# Mutating an antibody Fv against an Aureimonas plasmid maintenance system killer

The target, a plasmid maintenance system killer from unclassified Aureimonas (possibly a single domain of it): MDIASIRHKALQDFAQTGRSKGLPGNLVGRLRNMLAYLNAIVTTEELKLPPNFGAHQLGGDRAGIWSLTLTKNWRMTFCINEALEIEDLDLEDYH

The starting antibody Fv: VH: EVQLVQSGAEVKKPGSSVKVSCKASGYTFTNYFINWVRQAPGQGLEWMGEILPNLGLKFYAQKFQGRVTITADKSTSTAYMELSSLRSEDTAVYYCARELNIASDARALDYWGQGTTVTVSS VL: DIQMTQSPSSLSASVGDRVTITCRISENVYNAVAWYQQKPGKAPKLLIYAADNLEDGVPSRFSGSGSGTDFTLTISSLQPEDFATYYCQHNEGVRLTFGQGTKLEIK

Modelled complex:
């Protein structure tokens, strides 16, 4: 899936260059792997194939936003548009 | 069928640079990391770095940081590795390899180019 | 730094033998280990990924096992074409690291 936009500034720099400044150092390898997977899939159903990604959609005022688990405290979030592109890719601290 | 075809053997002088090409076919080039691995004569495998062509996401092994440049041309489905300031210790076979897309944090290189012999001598 | 020790560094065996090659990693890598075969003058070939998954087209006599720190490649009945050098590989963060190799010679 094409990644059309990234909201998190440090994640955007990482995706374009591999520089990890402003990212938790323990997430870098998993972020690399997760970005590679998102880039390679063609269907929304493929988001649920990795058992350790915990892929699910949020509810309430965030209905339709996808969440992937980086760690117990960190999530990658995004929307998928009608063209099957990833939008508003973000990195969130869940405490 | 997946194929990675590399440029031919090179003989270089110390202090010069070499640029090895790796042309991919049989898969969606932009969706897979291409890794570069070298092997000195009689020695093991040494990872140099990688690129994901669609994003331009690239990483280098610390040993080669500042001397290696990895690039990709999406229009020709070709990856490149350039190594500068060559020394006799850089004499090796240089491989490109595609990284398997698996649903885990484990990594593996499922298809390899034939290798490019680079000889650095005065 | 994660250390990786492959053993033995070389071995000789007869056709039909069961062969075991080990890879020990100084930290827990869960299942992040791959195994490669390399014949003289040829590129490496992927055998096993994610510790125990057989790559398509690899003969079923090859198997992988282990998790955490200790990993094993097994050839259940050695064939003449299995003469090669075998490498384990792990990943940490963005780095790939290879074992030093095990040279398998057929008696």
């Amino acid at each position: 899936m094409d990644i059309a936009s990234i909201r998190h500034k440090a994640l955007q720099d990482f995706a374009q260059t591999g520089r990890s400044k402003g990212l938790p150092g323990n997430l870098v390898g998993r972020l690399r792997n997760m970005l590679a997977y998102l880039n390679a899939i063609v269907t929304t159903e493929e988001l649920k194939l990795p058992p350790n990604f915990g892929a699910h959609q949020l509810g309430g005022d965030r209905a339709g936003i996808w969440s992937l688990t980086l760690t117990k405290n960190w999530r990658m979030t995004f929307c998928i548009n009608e063209a099957l592109e990833i939008e508003d890719l973000d990195l969130e601290d869940y405490h | 069928e997946v194929q990675l075809v590399q440029s031919g053997a090179e003989v270089k002088k110390p202090g010069s640079s070499v640029k090895v090409s790796c042309k991919a076919s049989g898969y969606t080039f932009t969706n897979y990391f291409i890794n570069w691995v070298r092997q000195a004569p009689g020695q093991g495998l040494e990872w140099m770095g990688e690129i994901l062509p669609n994003l331009g996401l690239k990483f280098y092994a610390q040993k080669f940081q500042g001397r290696v440049t990895i690039t990709a041309d999406k229009s020709t489905s070709t990856a490149y590795m350039e190594l500068s300031s060559l020394r006799s210790e850089d004499t090796a076979v240089y491989y490109c390899a595609r990284e398997l897309n698996i649903a885990s944090d484990a990594r593996a290189l499922d298809y390899w180019g034939q290798g490019t012999t680079v000889t650095v001598s005065s | 730094d994660i250390q990786m020790t492959q053993s033995p560094s070389s071995l000789s065996a007869s056709v039909g033998d069961r062969v075991t090659i080990t890879c020990r990693i100084s930290e827990n890598v869960y299942n992040a280990v791959a195994w490669y075969q390399q014949k003289p003058g040829k590129a490496p070939k992927l055998l096993i990924y994610a510790a125990d998954n057989l790559e398509d087209g690899v003969p079923s006599r090859f198997s992988g096992s282990g998790s955490g720190t200790d990993f094993t490649l097994t050839i259940s009945s050695l064939q003449p074409e299995d003469f090669a050098t075998y490498y384990c590989q792990h990943n940490e963060g963005v780095r790939l690291t290879f074992g030093q190799g095990t040279k398998l010679e057929i008696k």

The site is mostly helical, taking in target F14 to T17 and much of V28 to A40, with I3 and G18 in loops. Target R32 forms salt bridges with heavy-chain E50 and E99 and lies against heavy-chain F33, F59 and R107 and light-chain V94.

All structures and binding effects described here are computed predictions, not measurements. Numbering runs sequentially along each chain, without an antibody scheme. Each mutant is built on and compared with the baseline, the best design so far.

## Heavy-chain L57→T

Heavy-chain L57→T makes binding more likely, by the model, and becomes the baseline. In CDR-H2, leucine rests against target A15. Threonine keeps that contact and adds a hydrogen bond to the A15 backbone, which plausibly explains the gain, although contacts elsewhere also rearrange.

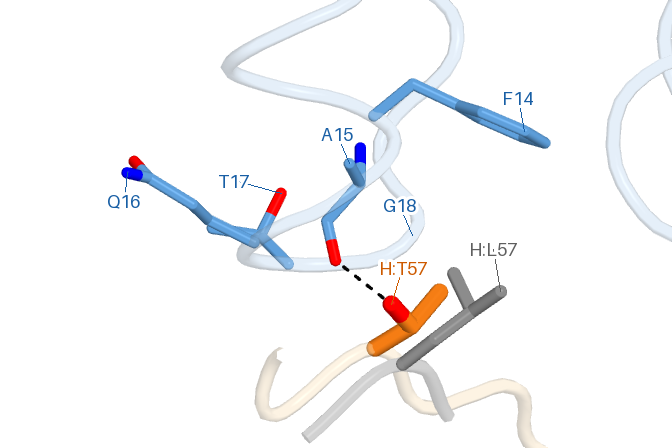
Heavy-chain L57→T beside target F14 to G18, with the old side chain gray, the new one orange and target residues blue. Here and below, any dashes link polar atoms that lie close in one sampled model; the text counts only contacts that most of the models share.

## Heavy-chain F59→P and light-chain V94→F

With heavy-chain F59→P and light-chain V94→F, the model finds binding far less likely. The heavy-chain ring covers target F14, G18 and R32, whereas proline makes no lasting contact. The new CDR-L3 phenylalanine reaches target G18 and R32 but not F14, and the pose shifts. A ring supplied from the light chain apparently cannot replace the original.

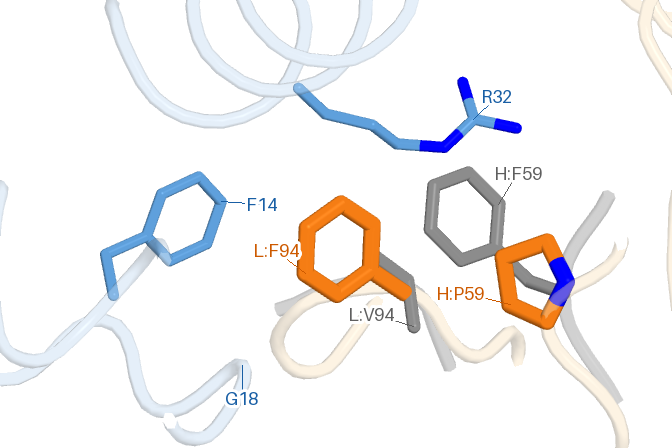
Heavy-chain F59→P and light-chain V94→F near target F14, G18 and R32, with the old binder laid onto the new pose.

## Heavy-chain G56→K and light-chain G93→P

Pairing heavy-chain G56→K with light-chain G93→P lowers the predicted likelihood of binding. Before and after, the heavy-chain position only grazes target A15 and Q16, and the light-chain position target G29, so these contacts explain little. Glycine permits unusual backbone angles, which either loop may need.

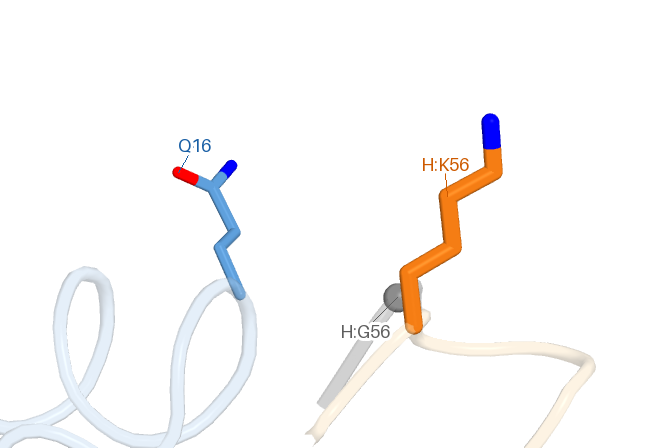
Heavy-chain G56→K beside target Q16.

## Heavy-chain L52→V and E99→Y

The heavy-chain L52→V and E99→Y mutant is far less likely to bind, by the model. In the baseline, the leucine touches target N39 and the glutamate pairs with target R32. The mutant cannot be placed reliably, so its contacts are unknown. Losing the charge facing R32 is a reasonable suspect, but the shorter valine may contribute.

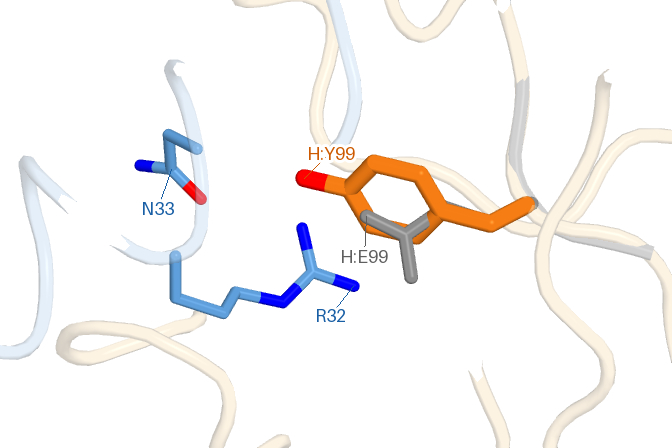
Heavy-chain E99→Y near target R32 and N33, with the mutant laid onto the baseline pose.

## Heavy-chain N54→L and I102→Q

Heavy-chain N54→L with I102→Q leaves predicted binding much less likely. The asparagine hydrogen-bonds to target N39, while leucine can only lean against it. Heavy-chain position 102 skims target Y37 either way. The lost polar partner for N39 seems the likelier cause, though neither mutation is tested alone.

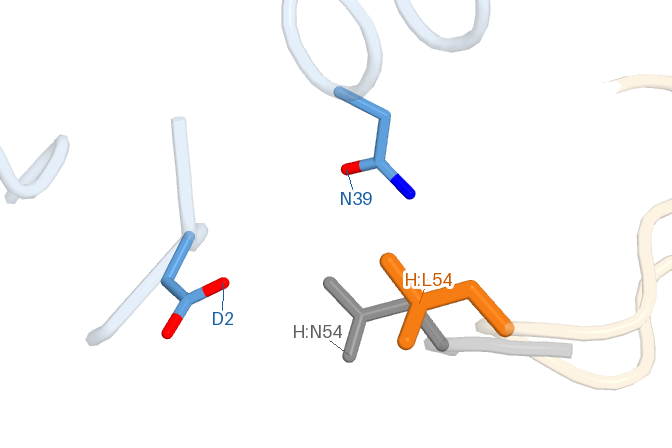
Heavy-chain N54→L with target D2 and N39.

## Heavy-chain L55→V

On its own, heavy-chain L55→V makes the design far less likely to bind in the model. Leucine sits against target A15, but valine, a carbon shorter, scarcely reaches A15 and Q16. CDR-H3 also loses contact with target Y37 and L49. Reach and shape appear to matter here, beyond being hydrophobic.

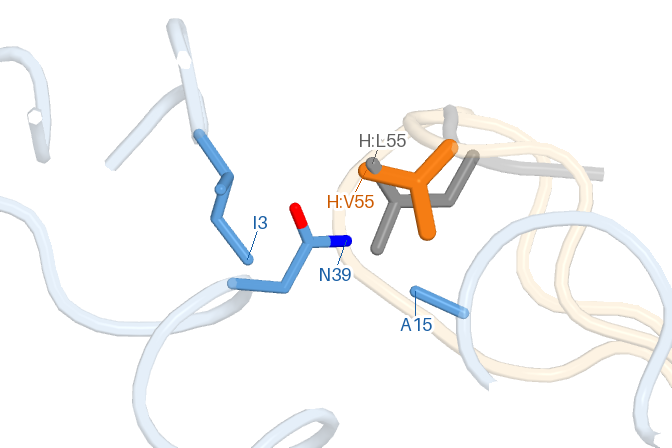
Heavy-chain L55→V among target I3, A15 and N39.

## Heavy-chain A106→P and light-chain G93→D

The model rates heavy-chain A106→P with light-chain G93→D as more likely to bind, and both join heavy-chain T57 in the baseline. Where glycine only brushes target G29, aspartate hydrogen-bonds to its backbone. Heavy-chain position 106 has no persistent target contact before or after, though proline may stiffen CDR-H3. Either mutation could be responsible.

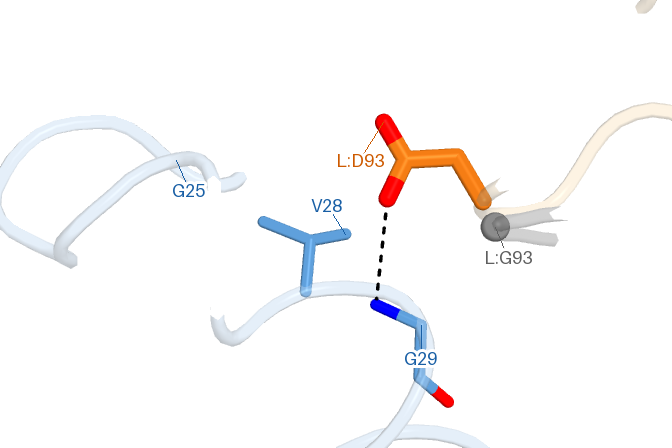
Light-chain G93→D beside target G25, V28 and G29.

## Heavy-chain T30→I and S104→Q

After heavy-chain T30→I and S104→Q, binding is computed to be less likely. The CDR-H1 backbone hydrogen bond to target N39 survives the change to isoleucine. In CDR-H3, however, serine's backbone bond to target N33 disappears, and glutamine merely skirts target P51. Heavy-chain N101 also loses its bond to the target A36 backbone, suggesting a disturbed loop.

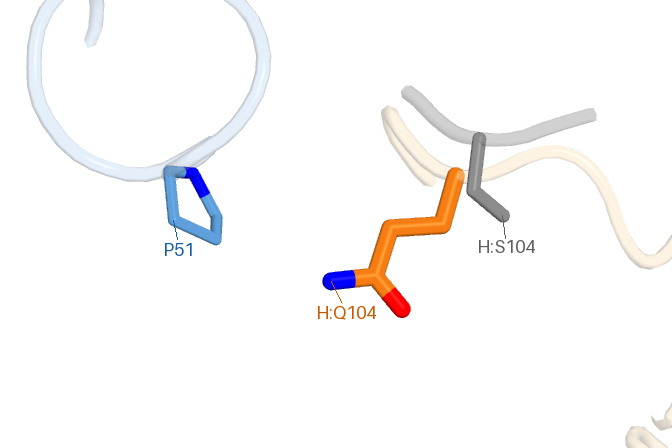
Heavy-chain S104→Q near target P51.

## Heavy-chain R107→F

Heavy-chain R107→F sharply reduces the modelled likelihood of binding. The arginine lies close to target R32, so removing a like charge might look helpful. Phenylalanine still touches R32, but heavy-chain L52 loses target A36 and heavy-chain S104 loses its bond to target N33. Arginine may help organize its surroundings, which include acidic heavy-chain residues.

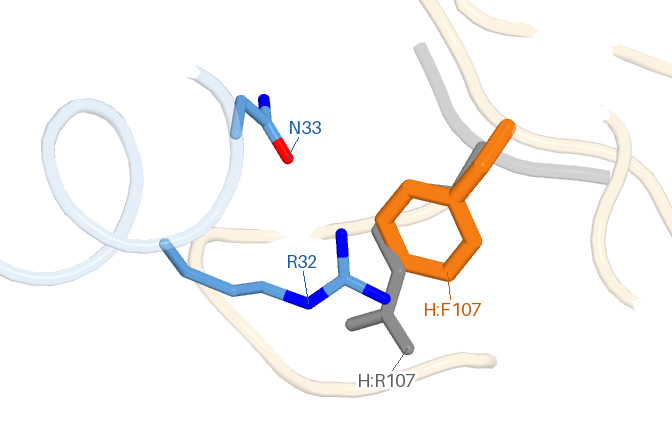
Heavy-chain R107→F beside target R32 and N33.

## Heavy-chain L52→Y and light-chain V94→W

Together, heavy-chain L52→Y and light-chain V94→W give a mutant predicted to be far less likely to bind. Tyrosine keeps leucine's contact with target A36 and hydrogen-bonds to its backbone and to target N39. Tryptophan meets target V28 in place of R32. Meanwhile, backbone bonds from heavy-chain T30 to target N39 and from heavy-chain T57 to target A15 vanish, so the added bulk may displace neighbors.

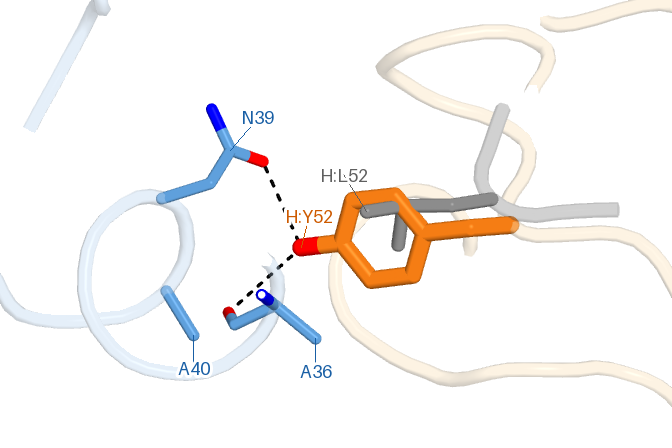
Heavy-chain L52→Y with target A36, N39 and A40.

## Heavy-chain R107→H and light-chain Y30→G

For heavy-chain R107→H with light-chain Y30→G, binding is much less likely, by the model. Histidine gives up target R32 and hardly reaches N33, and the same contacts with target A36 and N33 disappear as with phenylalanine. The light-chain position has no stable target contact either way, which points tentatively to the missing arginine.

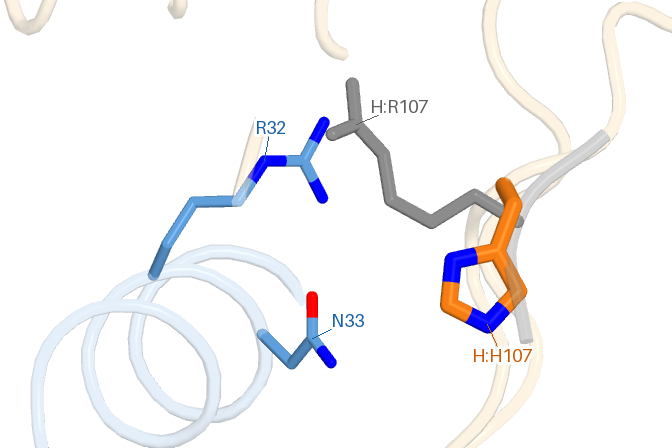
Heavy-chain R107→H near target R32 and N33.

## Heavy-chain G56→I and S104→D

Heavy-chain G56→I plus S104→D comes out far less likely to bind in the prediction. Isoleucine, like glycine, stays at the fringe of target A15 to T17. Aspartate trades serine's backbone bond to target N33 for a salt bridge with target R30. That charge pair apparently cannot offset the cost of altering one or both loops.

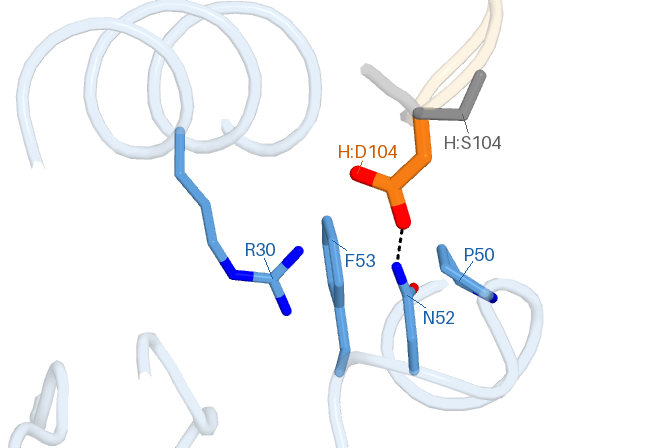
Heavy-chain S104→D among target R30, P50, N52 and F53.

## Heavy-chain L52→N and S104→N

With heavy-chain L52→N and S104→N, the computed likelihood of binding falls steeply. The baseline leucine lies against target A36, and the serine backbone bonds to target N33. No dependable pose emerges for the mutant, so contacts cannot settle the cause, though a polar amide may suit alanine's methyl group poorly.

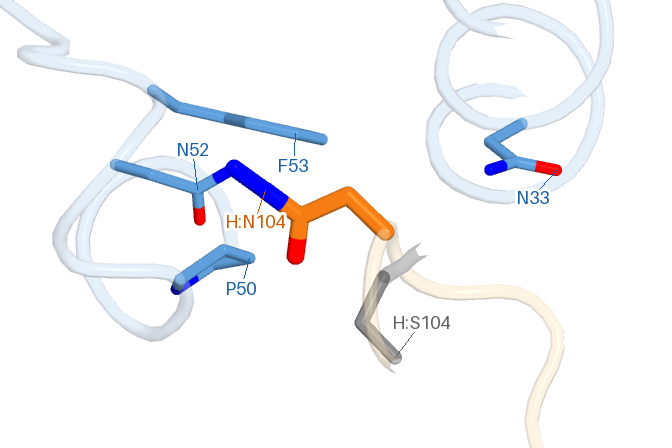
Heavy-chain S104→N with target N33, P50, N52 and F53.

## Heavy-chain L55→M and T57→Y

The model judges heavy-chain L55→M with T57→Y far less likely to bind. Methionine exchanges target I3 for A15, L35 and N39. Tyrosine keeps the backbone-to-backbone bond with target A15, loses threonine's side-chain bond, and spreads over target F14, G18 and R32. Heavy-chain F59 loses its hold on F14 and G18, suggesting that the rings compete for one surface.

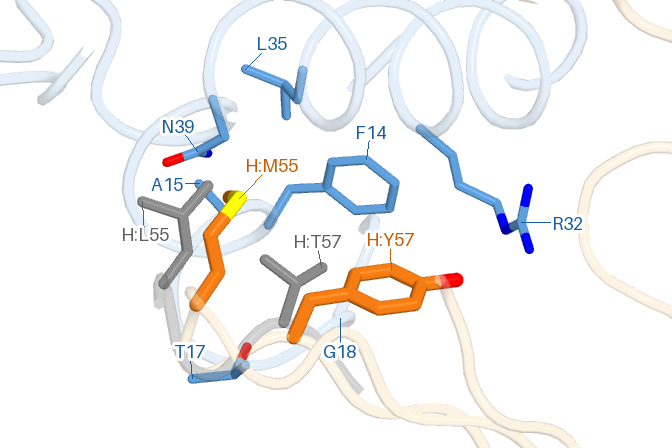
Heavy-chain T57→Y and L55→M around target F14, A15, G18, R32, L35 and N39.

## Heavy-chain T57→M and I102→P

Heavy-chain T57→M with I102→P is more likely to bind, by the model, and both enter the baseline. Methionine gives up threonine's side-chain bond but retains the backbone bond to target A15. It nestles against target F14, A15, R32 and L35 without displacing heavy-chain F59, perhaps because it is flexible. Proline meets target A40, whereas isoleucine has no regular partner. Either or both may supply the gain.

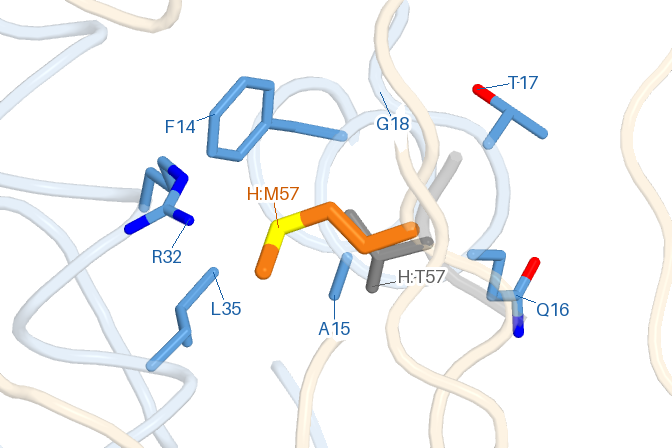
Heavy-chain T57→M beside target F14 to G18, R32 and L35.

## Heavy-chain E50→L and R107→W

Combining heavy-chain E50→L and R107→W makes predicted binding far less likely. Leucine forfeits the salt bridge to target R32. Tryptophan stays against R32 and hydrogen-bonds to target N33, but light-chain D93 loses its bond to target G29. Removing the acid and removing the arginine are both plausible costs, and the baseline stands.

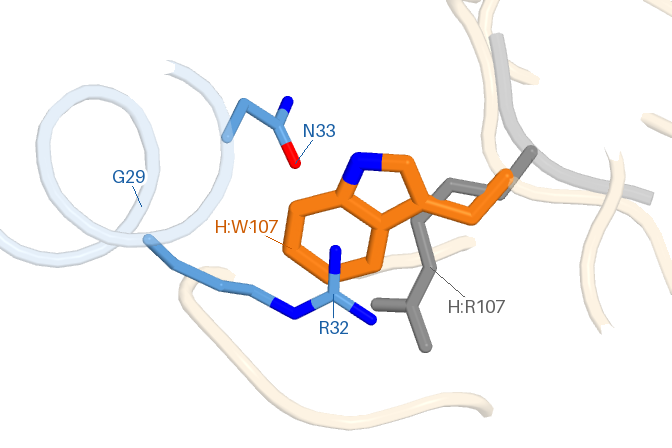
Heavy-chain R107→W near target G29, R32 and N33.

## The final design

The best design carries heavy-chain L57→M, I102→P and A106→P with light-chain G93→D. By the model, it is far more likely to bind than the starting Fv, and its interface is predicted with confidence.

Its sequence: VH: EVQLVQSGAEVKKPGSSVKVSCKASGYTFTNYFINWVRQAPGQGLEWMGEILPNLGMKFYAQKFQGRVTITADKSTSTAYMELSSLRSEDTAVYYCARELNPASDPRALDYWGQGTTVTVSS VL: DIQMTQSPSSLSASVGDRVTITCRISENVYNAVAWYQQKPGKAPKLLIYAADNLEDGVPSRFSGSGSGTDFTLTISSLQPEDFATYYCQHNEDVRLTFGQGTKLEIK

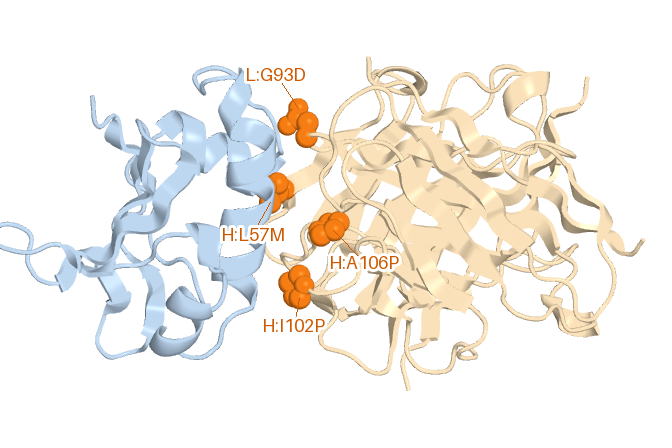
The final complex, with the target pale blue, the binder pale orange and side chains that differ from the start as orange spheres.

## What this target wants

The predictions favor enclosing target R32 with acids at heavy-chain 50 and 99, aromatic rings at heavy-chain 33 and 59, and a compact valine at light-chain 94. They also favor keeping heavy-chain R107 despite its like charge.

Around that center, they favor methionine at heavy-chain 57 for the hydrophobic patch of target F14, A15 and L35, leucines at heavy-chain 52 and 55, and asparagines at heavy-chain 31 and 54 to hydrogen-bond with target N39. Light-chain D93, facing target G29, and prolines at heavy-chain 102 and 106 belong to favored pairs, so their individual worth is uncertain.

The predictions argue against shortening heavy-chain 55 or replacing heavy-chain R107. With less certainty, because the mutations come in pairs, they disfavor removing the acids around target R32, replacing heavy-chain G56 or S104, and crowding large rings into heavy-chain 52 or 57 or light-chain 94. A new contact has to be weighed against those it displaces.